Designing a minibinder against cytidine deaminase

A phenylalanine projecting from a helix marks this site on cytidine deaminase from Bacillota, with loops bearing aromatic, acidic and cysteine residues around it. The binder is a helical protein of 64 residues. All structures and binding outcomes here come from computation, and none has been measured.

Target sequence: MENHELVALAKTAMERAYAPYSKFQVGAALLAKDGRVFLGCNVENASFGATICAERTAATKAVSEGAREFEKIAIVAGSGDYAAPCGICRQFLYEFMPDGEVILDSDEEGMKVVRLNDFLPMGFRGEDIK

Starting binder: QRKYSEEELIEILREFVEEYLEENGYANVYEIWNAFYEEYPDIAKQLLRKFGYHEVLAIIEYLI

This is the structural model for those sequences.
């Protein structure tokens, strides 16, 4: 599975997002090491605490179908620009892909591949948001 | 547009949330995010690049 193909699948998932409150769509396509691809989109709730992000939608689907080793995940946003995985999703994905990659896409700057591990050190040190 | 540090991005968002609540009273997370994205789209994009959609809205929720 080429990275641009995974991004394209993430874009198809993004169109299915349930985001009536923010109108901000996110899609994810997760490649498991067994070759299966699991799609996810954000699913908003009127109570934001119940909202589920696209990458966790994809990851929980993968685990529930027996895939516990992930290779990479593509994340795309309706803005056409990079959208990083949130801190919860970084930690969640780390459980199953500690050496894995995150593929981000921007209409302006193109595709970017980042190691998941590079998010976790920066994400935890600067993100005491109170 | 200017590039902001993570700390600056959070401060800008915090100030916006506080001003929004002063001017409008009660507002939910999505109303504030929609207003911020509309008024400061370049700063909103920087927030999304650094923190992601869910984290940015979670910050707003905490500040309300």

At the start, the binder's helix 2 meets the target loop around Tyr21, helix 3 runs past target Asp81 and Ala84, and helix 4 covers that phenylalanine, Phe48. Each round makes its substitutions in the binder, starting from the running best, and is compared with it.

1. Tryptophan 33, which only grazes target Ser22 from helix 2, changes to phenylalanine. This is predicted to strengthen binding and becomes the running best. Phe33 rests against target Ser22 and Phe24, and binder Asn34 and Tyr37 gain packing on the same loop. The smaller ring probably lets the helix settle closer.

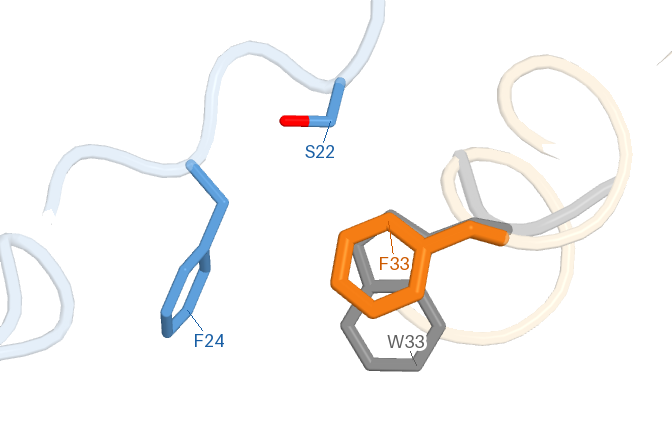
Tryptophan 33 to phenylalanine beside target Ser22 and Phe24, with the old side chain gray, the new one orange and target residues blue. Here and below, any dashes link polar atoms that lie close in one sampled model; a bond that most other predictions lack is treated as absent in the text.

2. Arginine 49 goes to leucine and phenylalanine 51 to tyrosine, both in helix 3. Arg49 forms salt bridges with target Asp81 and Glu109 and lies against Tyr82, while Phe51 skims target Ala84 through Gly87 and Arg90. Predicted binding weakens sharply, and the pair is dropped. The binder can no longer be placed reliably. Lost charge pairing is a plausible cause, though neither substitution is tested alone.

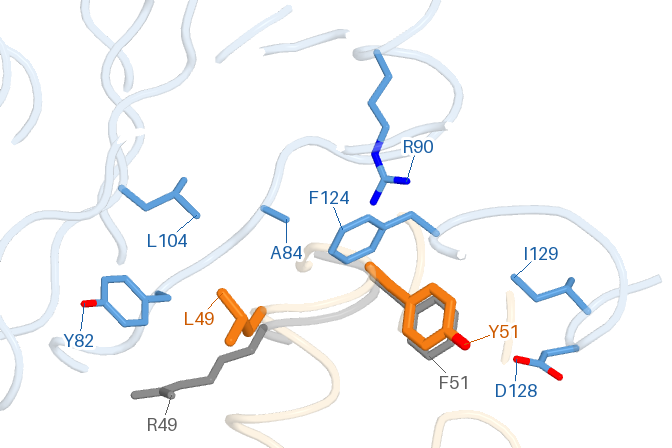
Arginine 49 to leucine and phenylalanine 51 to tyrosine, with target Tyr82, Ala84 and Arg90.

3. Tyrosine 53 in helix 4 changes to phenylalanine. The tyrosine touches target Phe24 and Val26 and hydrogen-bonds to Asn42 and Glu44. The substitution is predicted to strengthen binding and is kept. Phe53 sits against target Ser22, Phe24 and Val26, and binder Val29 and His54 gain contact with target Phe48 and Thr51, respectively. The hydroxyl's bonds may not have repaid the cost of taking it out of water.

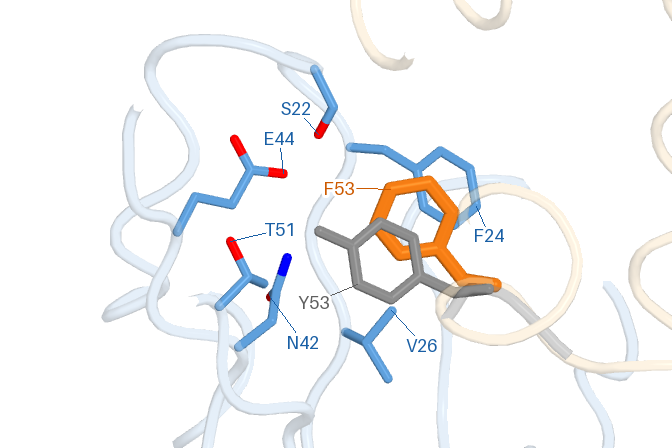
Tyrosine 53 to phenylalanine among target Ser22, Phe24, Val26, Asn42 and Glu44.

4. This round takes leucine 48 to isoleucine and glutamate 55 to arginine. Leu48, in helix 3, touches target Phe24 and shares a backbone hydrogen bond with Ala84. Glu55, in helix 4, touches target Cys86 and bonds to the Gly87 backbone. Predicted binding is about unchanged, so the running best stands. Ile48 adds contact with target Ala83 while Arg55 loses the Gly87 bond, effects that may cancel.

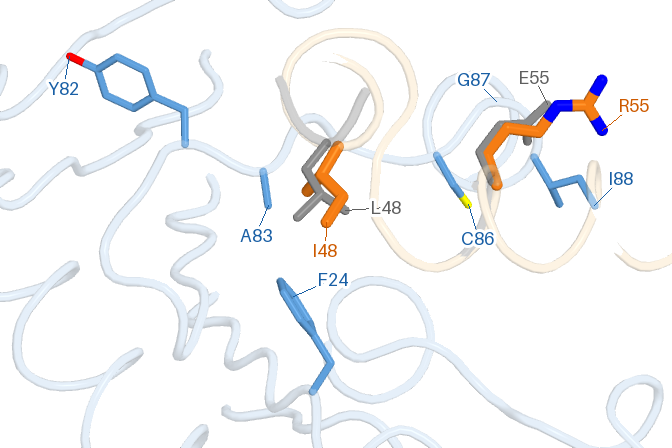
Leucine 48 to isoleucine and glutamate 55 to arginine, with target Phe24, Ala83, Cys86 and Gly87.

5. Lysine 45, in helix 3 and just within reach of target Ser79 and Asp81, changes to valine. Binding is predicted to weaken, and lysine stays. Val45 only brushes Asp81, and binder His54 loses a hydrogen bond to target Arg56. A positive charge near the aspartate may help even without close contact, and valine also suits helices less well.

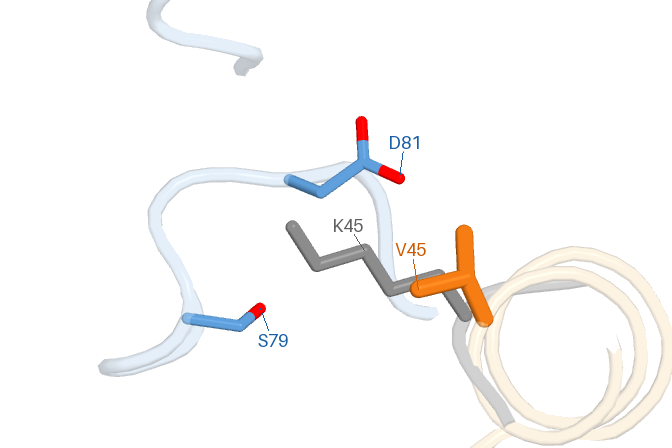
Lysine 45 to valine near target Ser79 and Asp81.

6. Leucine 48 goes to phenylalanine and arginine 49 to glutamate. The leucine contacts target Phe24 and Ala84, and the arginine target Asp81, Tyr82 and Glu109. The pair makes little difference to predicted binding and is not adopted. The new ring preserves the leucine's contacts, while Glu49 stays on Tyr82 and forms a salt bridge with target Lys112. That new partner may compensate for the bridges lost.

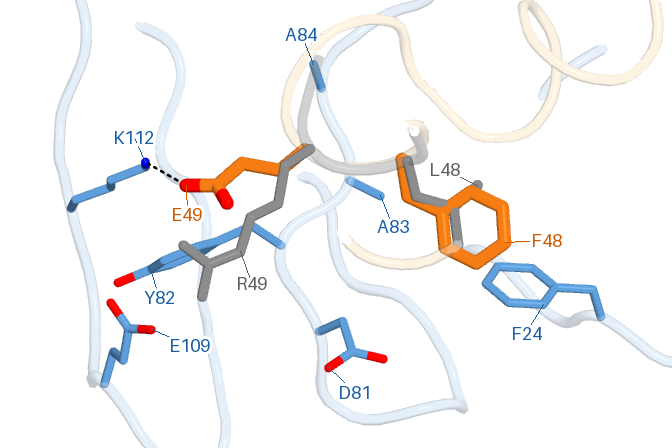
Leucine 48 to phenylalanine and arginine 49 to glutamate, with target Phe24, Asp81, Tyr82, Glu109 and Lys112.

7. Arginine 49 changes to isoleucine and phenylalanine 51 to methionine. The former bridges to target Asp81 and Glu109, and the latter lies loosely by the target's Cys86 loop. Together they are predicted to weaken binding greatly, and neither is kept. No dependable bound arrangement emerges. As in round 2, a nonpolar residue facing acidic groups is the suspect, but position 51 changes both times too.

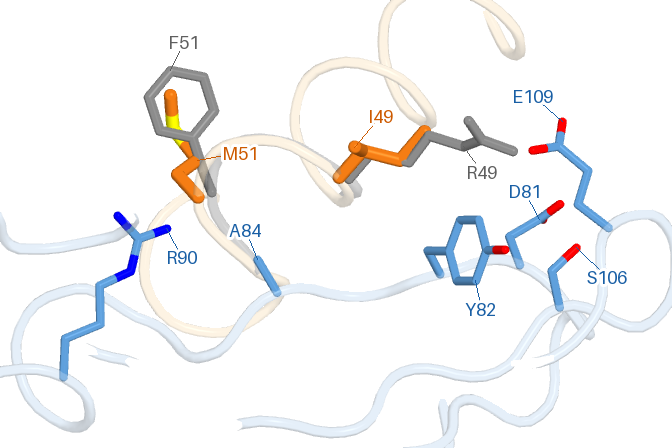
Arginine 49 to isoleucine and phenylalanine 51 to methionine, with target Asp81, Tyr82, Arg90 and Glu109.

8. The substitutions are lysine 45 to leucine and leucine 57 to alanine. Lys45 sits at the edge of target Ser79 and Asp81, and Leu57, in helix 4, leans on target Phe48. Modelled binding is far weaker, and the variant is set aside. Its position on the target is uncertain. Alanine is probably too short to cover Phe48, though the lost lysine may also matter.

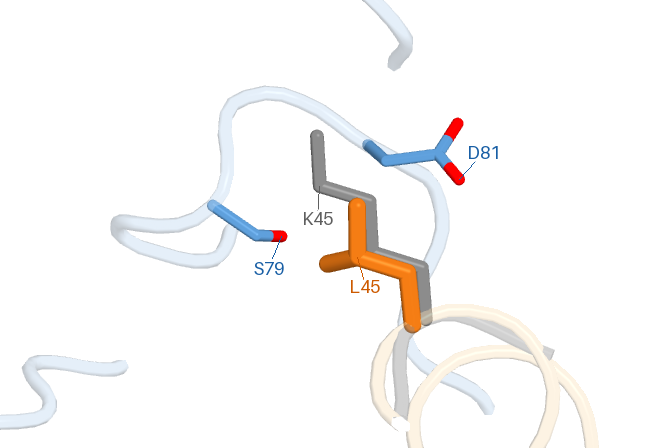
Lysine 45 to leucine near target Ser79 and Asp81, with the variant laid onto the earlier design's pose.

9. Valine 29, which touches target Phe48 from helix 2, goes to methionine, and arginine 49, the partner of target Asp81 and Glu109, goes to isoleucine. A large loss of binding is predicted, leaving the running best in place. Again the complex is too uncertain for contacts to be read. Binder Phe51 is intact this time, which adds to the suspicion on position 49 without clearing the methionine.

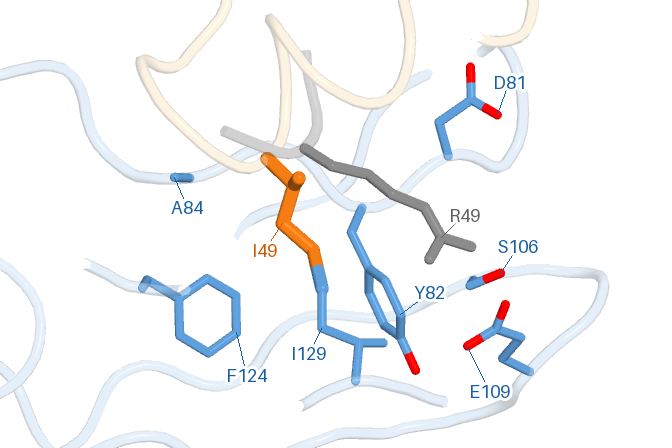
Arginine 49 to isoleucine, with target Asp81, Tyr82 and Glu109.

10. Lysine 50 changes to arginine and glutamate 61 to isoleucine. Lys50, in helix 3, bonds through its backbone to target Arg90, and Glu61, in helix 4, touches target Phe48. The pair is predicted to weaken binding and is discarded. Both contacts survive, and although binder His54 loses its bond to target Arg56, the contacts offer no clear explanation.

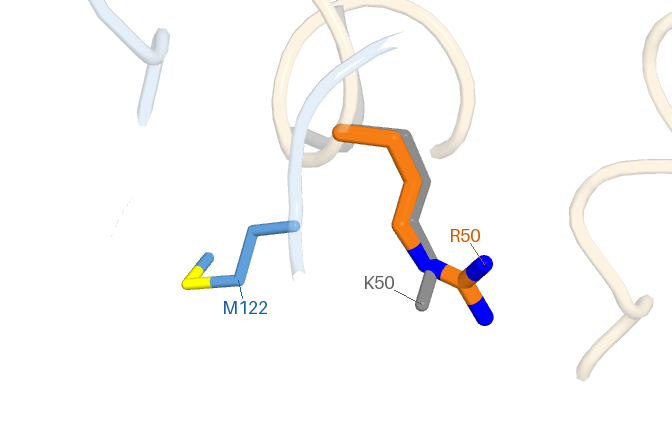
Lysine 50 to arginine beside target Met122.

11. Leucine 48 goes to isoleucine and glutamate 55 to serine. The leucine meets target Phe24 and Ala84, and the glutamate target Cys86 and Gly87. Predicted binding strengthens, and both are carried forward. Ile48 adds target Ala83, and Ser55 retains the Cys86 contact and Gly87 backbone bond. Only position 55 differs from round 4, so a small hydrogen-bonding residue appears to suit it better than arginine. The bond from binder His54 to target Arg56 disappears here too, suggesting it is dispensable.

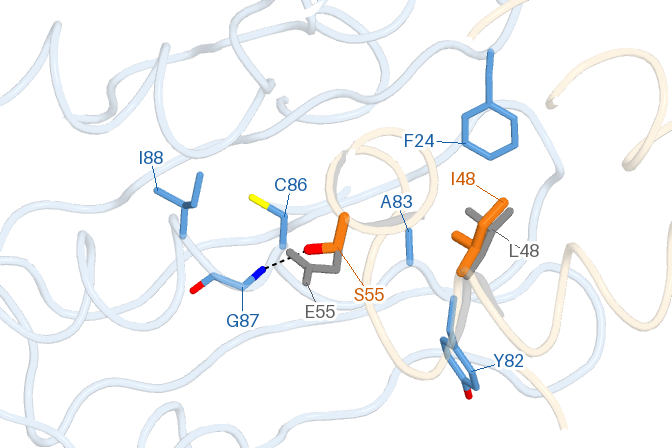
Leucine 48 to isoleucine and glutamate 55 to serine, with target Phe24, Ala83, Cys86 and Gly87.

12. Histidine 54, set in helix 4 among target Phe48, Thr51, Cys53 and Cys86, changes to tryptophan. This is predicted to weaken binding, so histidine remains. Trp54 reaches target Ile88 and trades packing on Thr51 for a hydrogen bond to its backbone. Despite these additions, the larger ring may fit the pocket less comfortably.

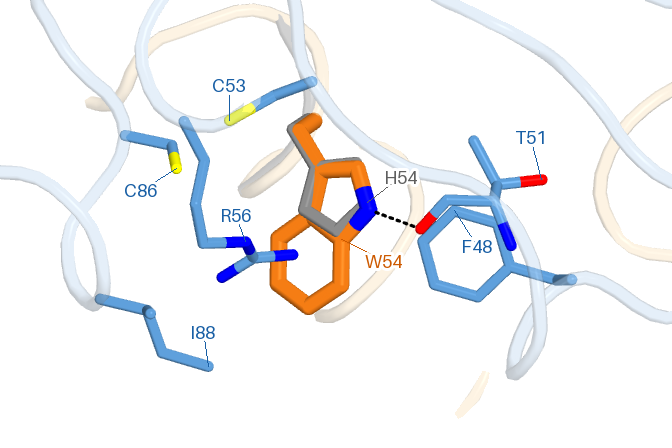
Histidine 54 to tryptophan among target Phe48, Thr51, Cys53, Cys86 and Ile88.

13. Phenylalanine 33 goes to methionine and phenylalanine 53 to proline. Both rings touch target Ser22 and Phe24, and the second also reaches Val26. Binding weakens in the prediction, and neither substitution is retained. Met33 finds no lasting contact, and Pro53 holds only Phe24. Lost aromatic packing is a likely cause, and proline may also disturb helix 4.

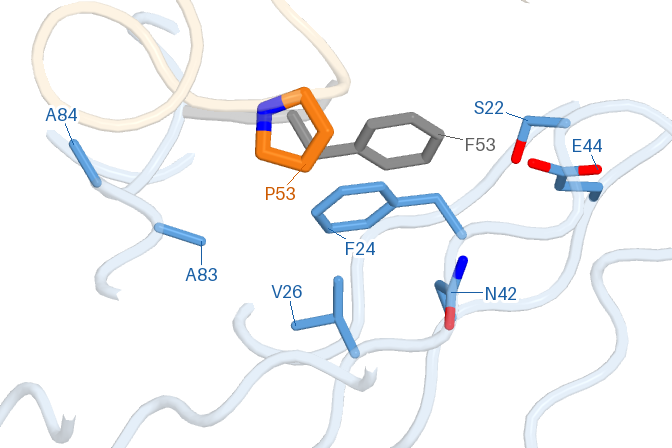
Phenylalanine 53 to proline, with target Ser22, Phe24 and Val26.

14. This round takes phenylalanine 53 to histidine and alanine 58 to serine. The ring lies against target Ser22, Phe24 and Val26, and the alanine, further along helix 4, against target Phe48. The pair is predicted to strengthen binding and becomes the running best. His53 stays on Phe24 and hydrogen-bonds to Ser22, while Ser58 only grazes Phe48. A compact polar ring may suit this partly polar spot, but the credit cannot be divided.

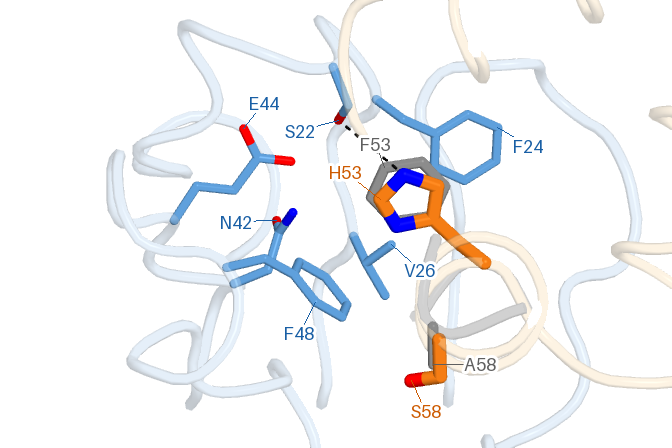
Phenylalanine 53 to histidine and alanine 58 to serine, with target Ser22, Phe24, Val26 and Phe48.

15. Histidine 54, in contact with target Phe48, Thr51, Cys53 and Cys86, changes to glycine. Weaker binding is predicted, and the running best holds. Gly54 scarcely reaches the pocket, although the backbone of binder Phe51 gains a bond to target Arg90. Together with round 12, this suggests the pocket prefers a medium-sized side chain.

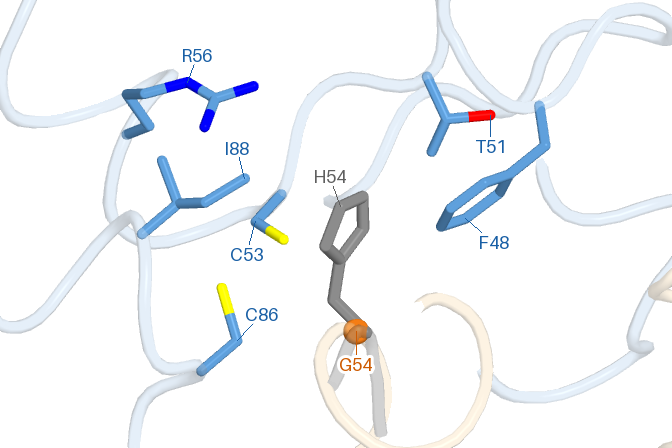
Histidine 54 to glycine among target Phe48, Thr51, Cys53 and Cys86.

16. Tyrosine 30 goes to leucine and arginine 49 to isoleucine. Tyr30, in helix 2, touches target Tyr21, Ser22 and Phe48 and hydrogen-bonds to Thr51 and the Asn45 backbone. Arg49 pairs with target Asp81 and Glu109. Predicted binding weakens greatly, and both are dropped. Leu30 makes neither hydrogen bond and leaves Phe48, while Ile49 keeps only target Tyr82. Either loss of polar anchoring could be responsible.

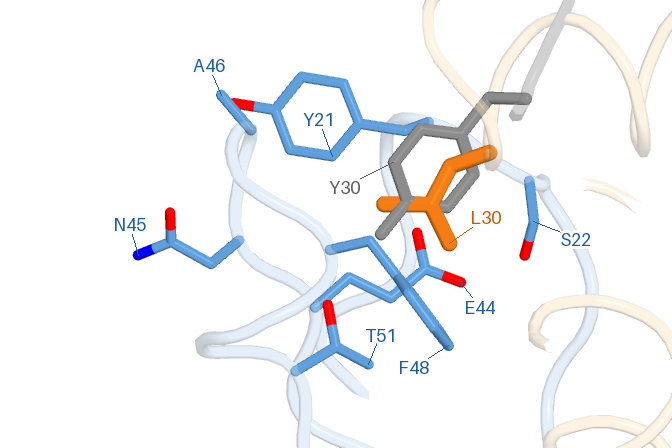
Tyrosine 30 to leucine, with target Tyr21, Ser22, Asn45, Phe48 and Thr51.

17. Histidine 53, bonded to target Ser22 and resting on Phe24, changes to tyrosine. The substitution is predicted to weaken binding and is not kept. Tyr53 touches target Phe24, Val26 and Asn42 and bonds to Glu44 instead of Ser22. As round 3 suggests, burying a hydroxyl here may cost more than it returns.

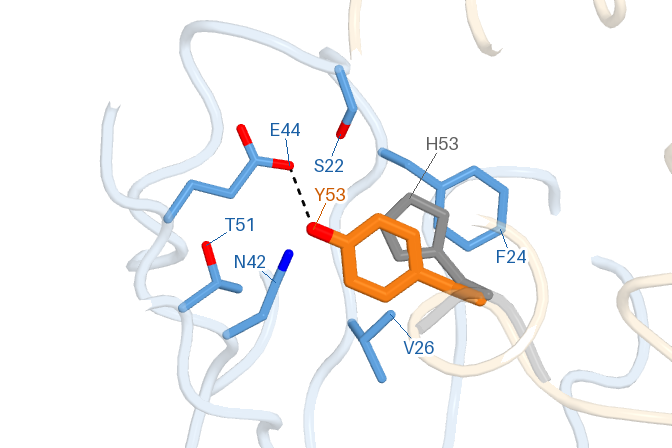
Histidine 53 to tyrosine among target Ser22, Phe24, Val26, Asn42 and Glu44.

18. The substitutions are tyrosine 30 to tryptophan and phenylalanine 33 to glutamate. Tyr30 spans target Tyr21, Ser22 and Phe48 and bonds to Asn45 and Thr51, while Phe33 touches target Ser22. Binding is predicted to weaken markedly, so the running best is unchanged. Trp30 bonds to the target's Asn45 and Ala46 backbones but loses Thr51, and Glu33 hardly meets Ser22. Binder Tyr37 leaves target Phe24 and binder His53 loses its Ser22 bond, suggesting a looser hold on that loop.

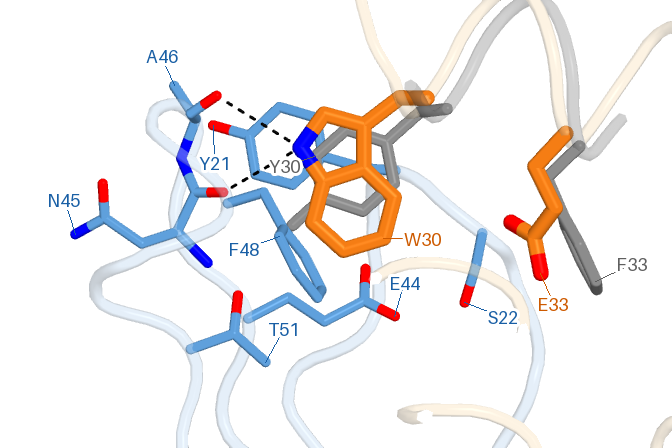
Tyrosine 30 to tryptophan and phenylalanine 33 to glutamate, with target Tyr21, Ser22, Asn45, Ala46 and Thr51.

19. Tyrosine 37, which lies against target Phe24 from helix 2, changes to leucine. This is predicted to weaken binding, and tyrosine stays. Leu37 makes no persistent contact with the target, probably because it lacks the ring's reach and flat face.

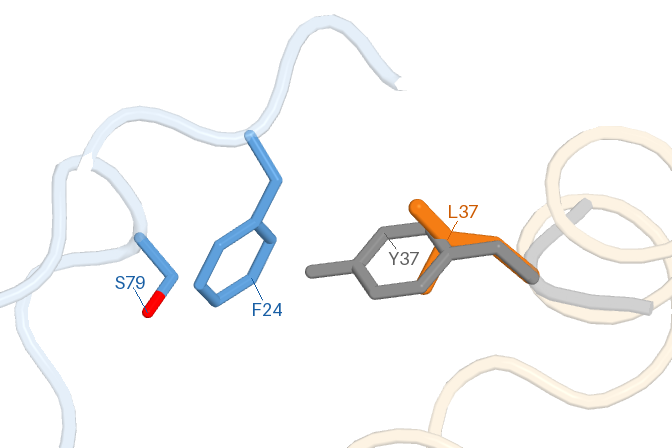
Tyrosine 37 to leucine near target Phe24 and Ser79.

The overall best is the design from round 14, which differs from the start by carrying Phe33, Ile48, His53, Ser55 and Ser58. It is predicted to bind far more strongly than the starting binder, and its interface is modelled with confidence.

Final binder: QRKYSEEELIEILREFVEEYLEENGYANVYEIFNAFYEEYPDIAKQLIRKFGHHSVLSIIEYLI

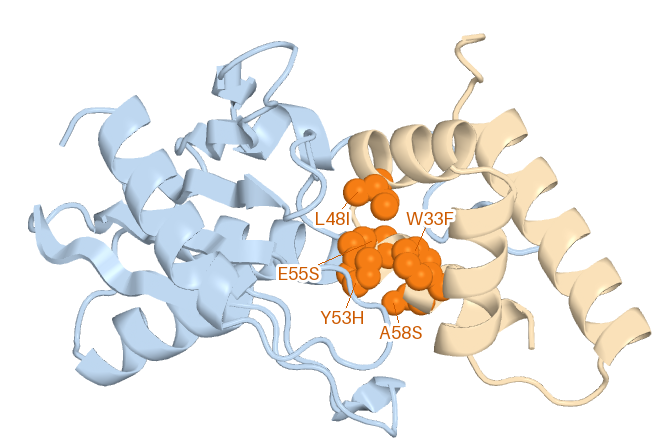
The whole final complex, with the target pale blue, the binder pale orange and side chains that differ from the start as orange spheres.

The predictions favor aromatic residues along the target loop from Tyr21 to Phe24, supplied by binder Tyr30, Phe33 and Tyr37, with Tyr30 also hydrogen-bonding to target Asn45 and Thr51. Binder position 53 does better with histidine or phenylalanine than with tyrosine. Binder His54 fills the pocket by the target cysteines, and binder Leu57 and Glu61 help cover target Phe48.

Along the target stretch from Asp81 to Gly87, the predictions favor binder Lys45, a residue at 49 that can form a salt bridge, and Ile48 paired with a small, polar Ser55. They disfavor tryptophan at 33, leucine at 37, valine at 45, and either tryptophan or glycine at 54. Leucine and isoleucine at 49 also look best avoided: every variant carrying one is predicted to bind far more weakly, although each includes a second substitution.